Nanobody variants against a Vibrio ABM domain protein

The target is an ABM domain-containing protein from Vibrio. Its site is a mostly helical surface where small hydrophobic side chains lie among glutamines and accessible backbone groups.

Target sequence: METVIETVQFRLTAGTTEQDAIAAAKQSQTFVKNLPGFLYRSLSHEATDDVWTDIIYWRSMDDAKQAGKQIKQAIEFQPLLSMIDCESFELKHHNLKMCSELEK

Starting nanobody: QVQLVESGGGLVQAGGSLRLSCAASGFSGTRQVMAWYRQAPGKQRELVAAIFSSGRLLYADFVKGRFTISRGNAKNTVYLQMNSLSVEDTAVYYCATVLRNARGTYTTYWGQGTQVTVSS

Structure prediction before any mutation:
Amino acid sequence: METVIETVQFRLTAGTTEQDAIAAAKQSQTFVKNLPGFLYRSLSHEATDDVWTDIIYWRSMDDAKQAGKQIKQAIEFQPLLSMIDCESFELKHHNLKMCSELEK
Amino acid sequence: QVQLVESGGGLVQAGGSLRLSCAASGFSGTRQVMAWYRQAPGKQRELVAAIFSSGRLLYADFVKGRFTISRGNAKNTVYLQMNSLSVEDTAVYYCATVLRNARGTYTTYWGQGTQVTVSS
């Protein structure tokens, strides 16, 4: 039973601003925070290639896969999903092997 | 205050058709998503169809071309045309919308639901 890191990479559709994507991601978090096995999430942007990366930690692979099915159905996620250039979309699951804690 | 009111549900024979309507009122801002969900007794609520502000459409796999979501000319109404209904389509159907207000915040609103019953 290993923690799973889900990585989703994408570019935004034409005409979508960074502010739009951030607001939509915040809306989607109102759904994700209550999903079984949810641990942590961050959304980041790489400016050179204009690629966004959504990283979610799940307690198990089963939790991650079940969440993906529910996310596709969730109305709270639909704004963010509509902003994804589907040709650029990549999703991967990784088994966590080491994780440090942040210094306070 | 935002209100979503569904109508058009009822009893229909298998193979028949119904047209659901969802009238929205009291909102300010841009509706980013307008969707129909359904929930049968003992089951989880599931997406049936959605229409995005861009005009993009999304249908659940079980729809298989039988249902069509559309926006009315009045702009405040969303329809679900349901054809070739079967007993498995029996559920309460809910309208839902996601608004983005002038401050850029998204909020989700749900209707009260309308019963669809398909008899064999």
């Amino acid at each position: 039973m290993e923690t799973v890191i889900e990585t989703v990479q994408f570019r935004l559709t034409a005409g979508t601003t960074e502010q739009d994507a951030i607001a939509a991601a915040k809306q989607s978090q109102t759904f994700v925070k209550n999903l079984p096995g949810f641990l942590y999430r961050s959304l980041s942007h790489e400016a050179t290639d204009d690629v966004w990366t959504d990283i979610i930690y799940w307690r198990s692979m089963d939790d991650a896969k079940q969440a993906g099915k529910q996310i596709k159905q969730a109305i709270e996620f639909q704004p963010l999903l509509s902003m994804i250039d589907c040709e650029s979309f990549e999703l991967k699951h990784h088994n966590l092997k080491m994780c440090s804690e942040l210094e306070k | 205050q935002v209100q979503l009111v569904e109508s058009g549900g009822g009893l229909v024979q298998a193979g028949g058709s119904l047209r659901l309507s969802c009238a929205a009122s009291g909102f300010s801002g841009t509706r980013q998503v307008m969707a129909w969900y359904r929930q049968a007794p003992g089951k989880q609520r599931e997406l049936v169809a959605a229409i995005f502000s861009s005009g993009r459409l999304l249908y659940a796999d079980f729809v298989k071309g039988r249902f069509t979501i559309s926006r009315g000319n009045a702009k405040n109404t969303v329809y679900l045309q349901m054809n070739s209904l079967s007993v498995e389509d029996t559920a309460v159907y809910y309208c839902a919308t996601v608004l983005r207000n002038a401050r850029g915040t998204y909020t989700t609103y749900w209707g009260q639901g309308t019963q669809v019953t398909v008899s064999s």

All structures and binding outcomes here come from computation, not measurement. Residues are numbered sequentially along each chain, not by an antibody scheme.

At the start, the binder's framework residues Tyr37, Leu47 and Trp110 cover target Gln73 and Ile75. Its CDR1 and CDR2 loops meet target Gln78, Pro79 and Ser82, while CDR3 reaches across to the helix bearing target Asp20, Ala23, Ala24 and Gln27. Each trial is compared with the baseline, the best design so far.

Trial 1. Should phenylalanine 52 be changed to tyrosine in CDR2, predicted recognition of the target improves. The ring still rests on target Ser82 and now hydrogen-bonds to Gln78, so the added hydroxyl probably suits this polar patch. Binder Gln32 also gains contacts with target Pro79 and Ser82, and binder Arg56 with the backbone of target Leu81. Tyr52 is kept.

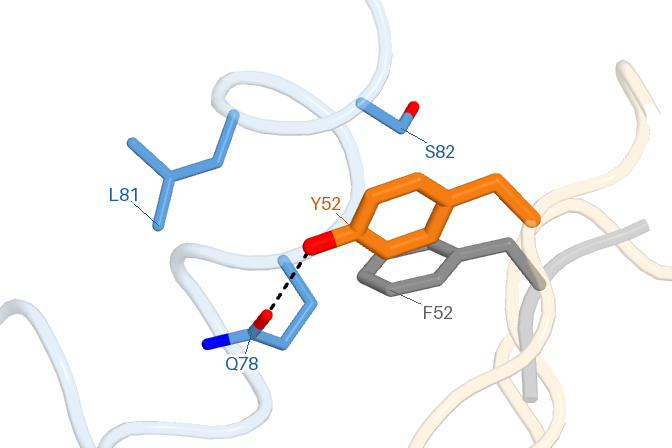
Phenylalanine 52 to tyrosine near target Gln78, Leu81 and Ser82, with the old side chain gray, the new one orange and target residues blue. These views use one predicted model apiece and draw its polar contacts as dashes; the description keeps to bonds found in a majority of the models.

Trial 2. With tyrosine 52 to phenylalanine and alanine 96 to glycine, modelled binding weakens sharply. The hydrogen bond to target Gln78 disappears, and position 96 in CDR3 loses the methyl group that sits against target Ile75. Either loss could contribute, and the baseline stands.

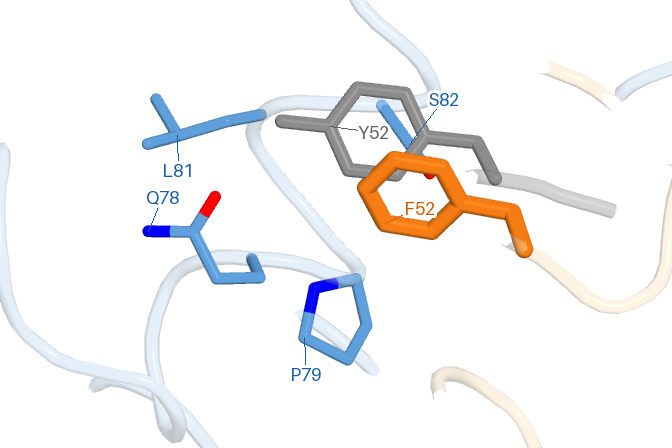
Tyrosine 52 to phenylalanine near target Gln78 and Ser82.

Trial 3. In the event of glutamine 32 to threonine and tyrosine 106 to arginine, predicted affinity falls steeply. No reliable pose emerges, and both are dropped. In the baseline, Gln32 in CDR1 hydrogen-bonds to target Ser82, and Tyr106 in CDR3 covers target Ala23, Ala24, Gln27 and Pro79. That largely nonpolar patch may accommodate a charge poorly.

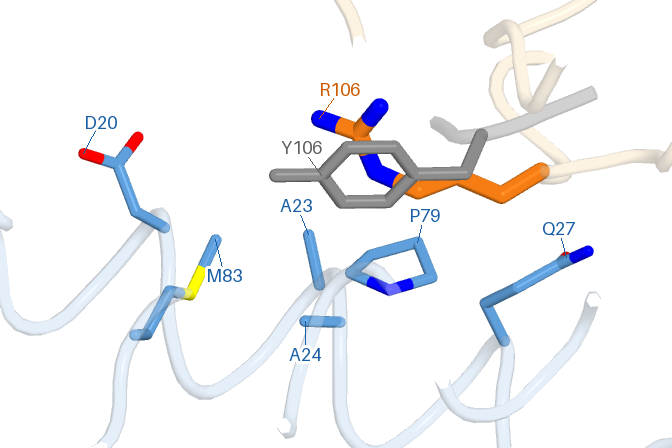
Tyrosine 106 to arginine, overlaid on the earlier pose, near target Ala23, Ala24 and Pro79.

Trial 4. Should serine 54 to asparagine and arginine 100 to asparagine be made, recognition is expected to improve. Asn54 in CDR2 grazes target Thr13 and Ser82, position 100 in CDR3 gives up its salt bridge to target Asp20, and binder Tyr106 gains packing against target Met83. The salt bridge appears dispensable, though neither substitution can be credited alone. Both enter the baseline.

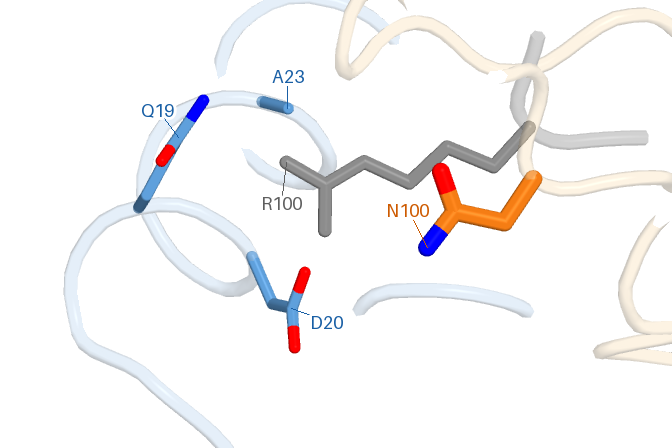
Arginine 100 to asparagine near target Gln19, Asp20 and Ala23.

Trial 5. With arginine 31 to isoleucine, leucine 58 to asparagine, asparagine 100 to arginine and tyrosine 106 to lysine, computed binding is far weaker. The binder cannot be placed with confidence, and the set is discarded. A charge again replaces the ring at 106, a plausible cause that the other substitutions leave unproven.

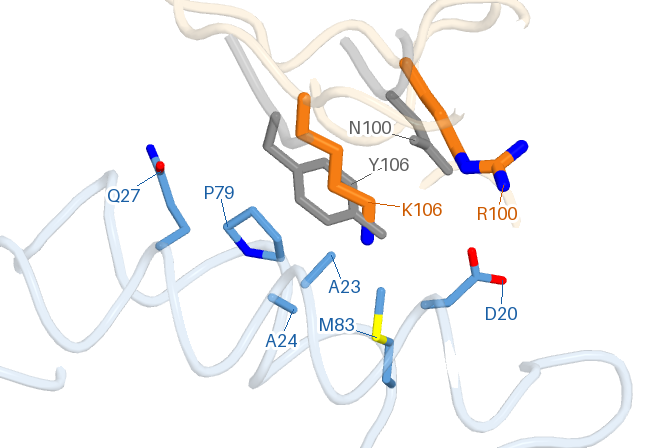
Tyrosine 106 to lysine and asparagine 100 to arginine, overlaid on the earlier pose, near target Asp20, Ala23 and Met83.

Trial 6. In the event of arginine 31 to isoleucine, glutamine 32 to alanine, serine 53 to glycine and threonine 108 to serine, predicted affinity stays about level. Positions 31 and 53 have no stable contact before or after, and serine at 108 in CDR3 meets target Ile75 as the baseline's threonine does. Position 32 lets go of target Pro79 and Ser82, perhaps offset by new contacts from binder Tyr52 and Asn54. The baseline is unchanged.

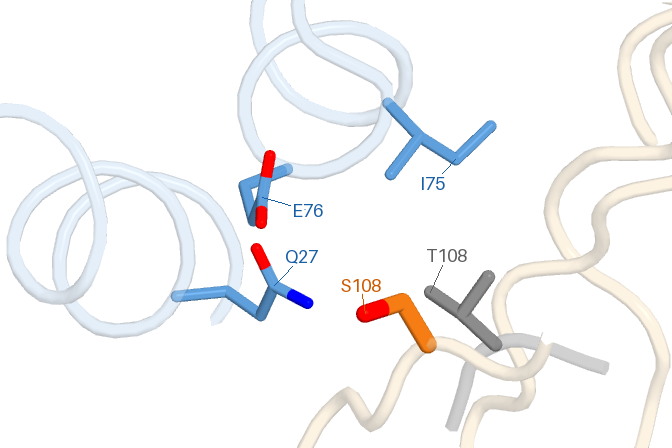
Threonine 108 to serine near target Gln27, Ile75 and Glu76.

Trial 7. Should arginine 56 to phenylalanine and threonine 108 to leucine be made, modelled recognition deteriorates badly. The pose is uncertain, and neither is kept. Phenylalanine cannot replace the hydrogen bonds from Arg56 in CDR2 to the backbone of target Leu81 and Ile84, and leucine may crowd target Ile75.

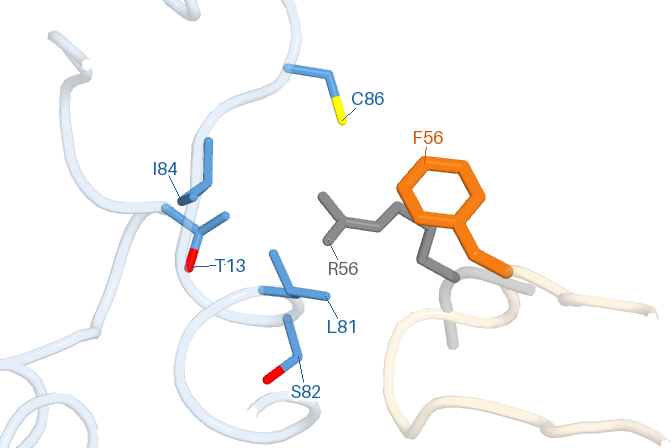
Arginine 56 to phenylalanine near target Leu81, Ser82 and Ile84.

Trial 8. With threonine 108 to serine alone, predicted binding holds steady. Both residues lie against target Ile75, so threonine's extra methyl seems to add little. The baseline keeps threonine.

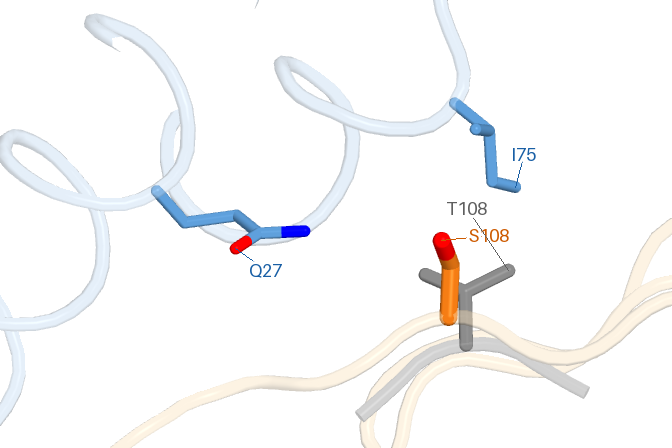
Threonine 108 to serine near target Gln27 and Ile75.

Trial 9. In the event of serine 28 to threonine, leucine 58 to serine, tyrosine 106 to leucine and threonine 108 to serine, computed affinity increases. Position 28 in CDR1 stays off the target, 58 in CDR2 loses a faint contact with target Gln78, and 108 remains on target Ile75. Leu106 retains the ring's partners except target Met83.

Elsewhere, binder Asn54 and Arg56 gain hydrogen bonds to the backbone of target Ser82, while binder Gln32 disengages and Arg56 releases target Leu81. A better seated CDR2 may explain the gain, but no single cause is isolated. All four are carried forward.

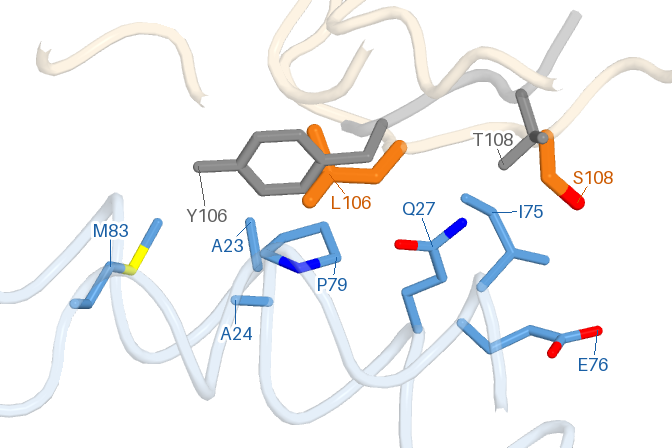
Tyrosine 106 to leucine and threonine 108 to serine near target Ala23, Gln27, Ile75 and Pro79.

Trial 10. Should tyrosine 52 to phenylalanine and glycine 104 to glutamate be made, predicted recognition deteriorates. Position 104 in CDR3 only brushes target Ala23 either way. Phe52 keeps the packing but not the hydrogen bond to target Gln78, the likelier cause given trial 1. The baseline stands.

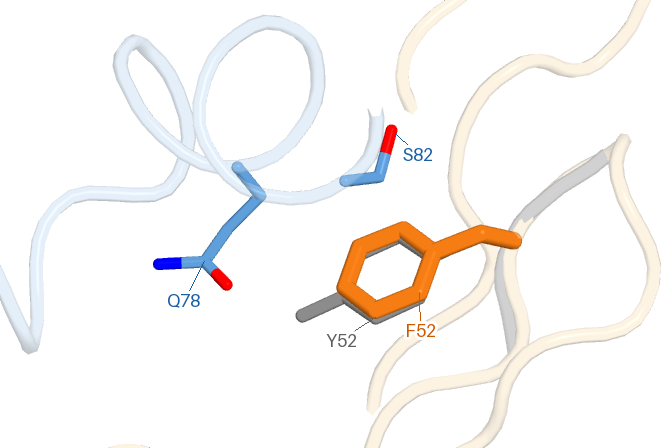
Tyrosine 52 to phenylalanine near target Gln78 and Ser82.

Trial 11. With valine 33 to leucine in CDR1 and valine 98 to isoleucine in CDR3, modelled binding weakens greatly. Both larger residues still meet target Ile75 and Pro79, but position 98 loses target Gln27, binder Ala96 leaves target Ile75, and CDR2 loosens around target Ser82. The extra bulk may prop the surfaces apart. The valines stay.

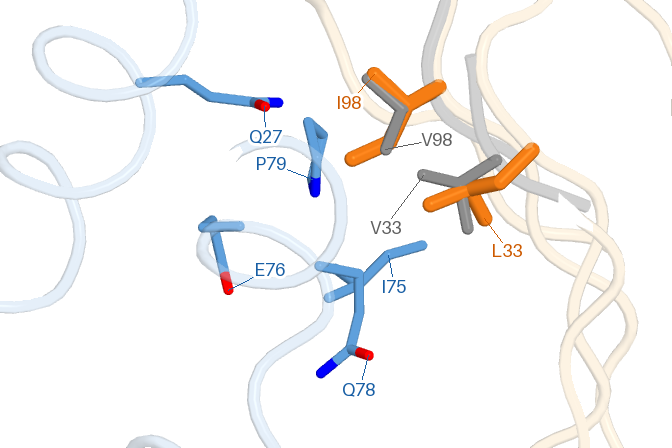
Valine 33 to leucine and valine 98 to isoleucine near target Gln27, Ile75 and Pro79.

Trial 12. In the event of tyrosine 52 to histidine and asparagine 54 to glutamine, affinity is expected to decrease. His52 keeps target Ser82 but loses Gln78. The longer Gln54 trades its bond to the backbone of target Ser82 for glancing contact with target Ala14 and Gly15. Reach seems to matter as well as polarity, and neither is adopted.

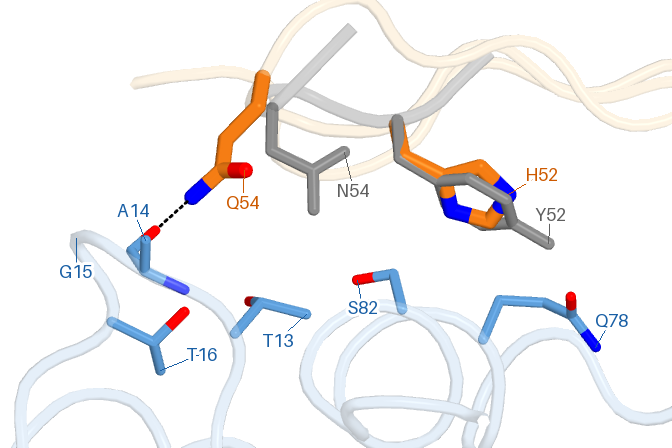
Tyrosine 52 to histidine and asparagine 54 to glutamine near target Ala14, Gly15, Gln78 and Ser82.

Trial 13. Should arginine 31 to isoleucine and leucine 106 to tyrosine be made, computed recognition improves. Position 31 in CDR1 still has no stable contact, while Tyr106 keeps leucine's partners and regains target Met83. Fuller coverage of this patch is a reasonable explanation, although the substitutions are not separated. Both join the baseline.

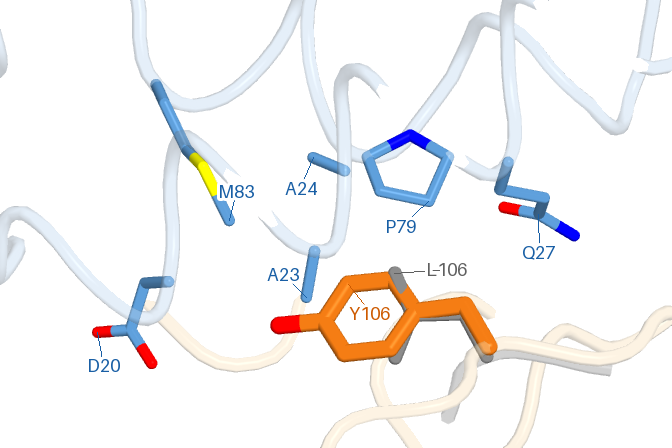
Leucine 106 to tyrosine near target Ala23, Ala24, Pro79 and Met83.

Trial 14. With tyrosine 52 to arginine and arginine 56 to asparagine, predicted binding drops sharply. Arg52 still hydrogen-bonds to target Gln78 but no longer packs against it. The short Asn56 loses the backbone bonds to target Ser82 and Ile84. Polar groups alone apparently cannot replace the ring and the long reach, so the baseline remains.

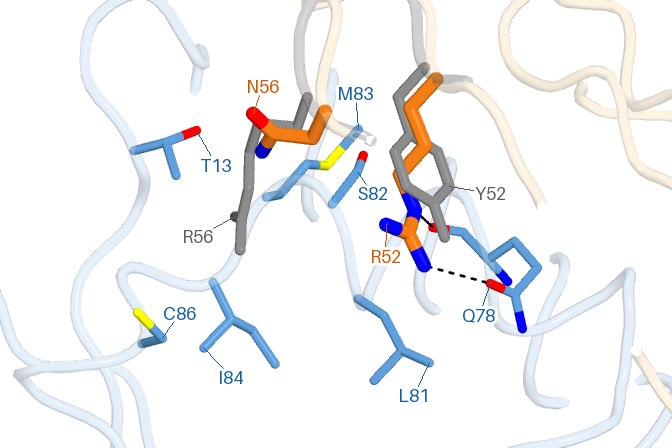
Tyrosine 52 to arginine and arginine 56 to asparagine near target Gln78, Ser82 and Ile84.

Trial 15. In the event of tyrosine 52 to alanine and asparagine 54 to glutamate, modelled affinity decreases greatly. Ala52 loses target Gln78 and scarcely reaches Ser82. Glu54 loses the bond to the target backbone, probably because a carboxylate cannot donate a hydrogen bond as an amide can. Both are discarded.

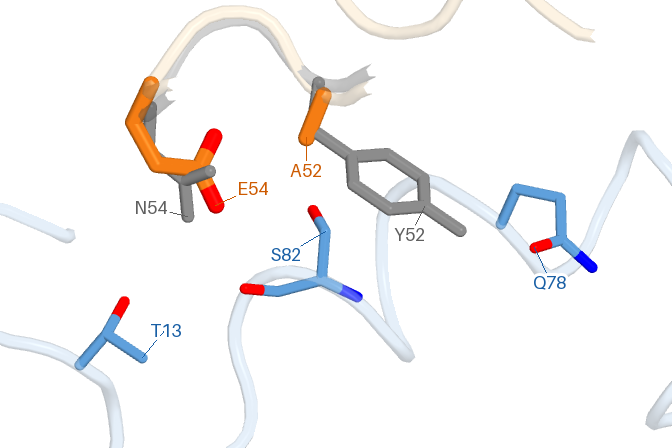
Tyrosine 52 to alanine and asparagine 54 to glutamate near target Thr13, Gln78 and Ser82.

Trial 16. Should arginine 56 to leucine and serine 108 to leucine be made, predicted recognition deteriorates severely. No dependable pose results, and the baseline holds. As in trial 7, the cause could be lost hydrogen bonding at 56, excess bulk beside target Ile75, or both.

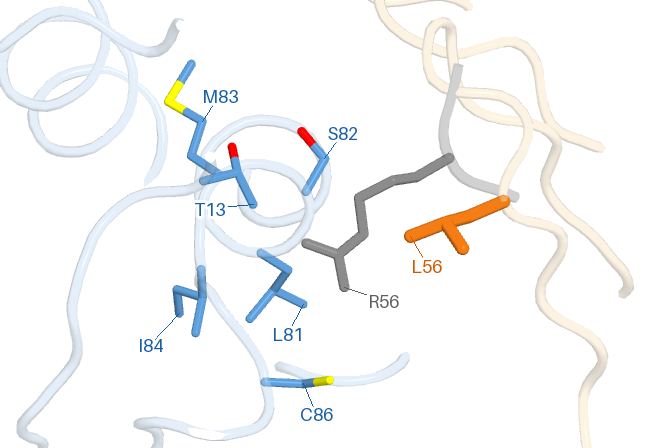
Arginine 56 to leucine near target Ser82 and Ile84.

Trial 17. With serine 53 to arginine, alanine 102 to aspartate, arginine 103 to glycine and threonine 107 to tyrosine, computed binding is about the same. In CDR3, positions 102 and 103 stay clear of the target, and 107 still only skims target Gln27. Arg53 in CDR2 forms a salt bridge with target Asp20, yet the set brings no net gain and is not kept.

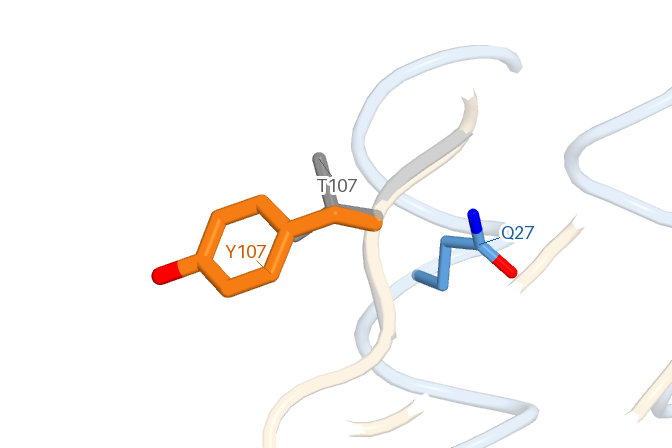
Threonine 107 to tyrosine near target Gln27.

Trial 18. In the event of alanine 50 to glycine, tyrosine 52 to proline, arginine 56 to leucine and tyrosine 106 to arginine, predicted affinity falls far below the baseline. The variant has no trustworthy pose and is set aside. Binder Ala50 only grazes target Gln78, so removing both tyrosine rings and the hydrogen bonds of Arg56 is the likelier explanation.

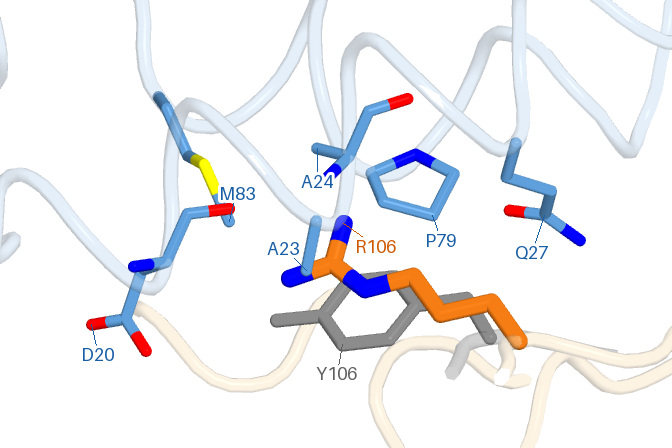
Tyrosine 106 to arginine, overlaid on the earlier pose, near target Ala23, Gln27 and Met83.

The best design is that of trial 13, predicted to bind far better than the start. It differs from the start by Thr28, Ile31, Tyr52, Asn54, Ser58, Asn100 and Ser108.

Final nanobody: QVQLVESGGGLVQAGGSLRLSCAASGFTGTIQVMAWYRQAPGKQRELVAAIYSNGRLSYADFVKGRFTISRGNAKNTVYLQMNSLSVEDTAVYYCATVLNNARGTYTSYWGQGTQVTVSS

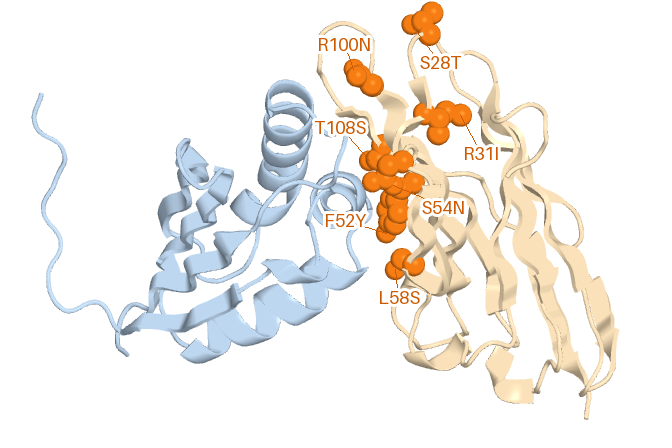
The final complex, with the target pale blue, the binder pale orange and side chains that differ from the start as orange spheres.

The predictions favor a binder that fits closely over target Ile75 and Pro79 with compact residues: Val33, Ala96, Val98 and serine or threonine at 108. Framework Tyr37, Leu47 and Trp110, never varied here, hold target Gln73 and Ile75. In CDR2, the preference is for Tyr52 to pack against and hydrogen-bond to target Gln78, with Asn54 and Arg56 as donors of suitable length for the target backbone at Ser82 and Ile84. At binder position 106, tyrosine covers the patch from target Ala23 to Met83 most fully, and leucine is tolerated.

Salt bridges to target Asp20 appear optional. Judging from combined substitutions, the predictions disfavor a positive charge at 106, replacing Tyr52 or Arg56, longer side chains at 54, and added bulk at 33, 98 or 108.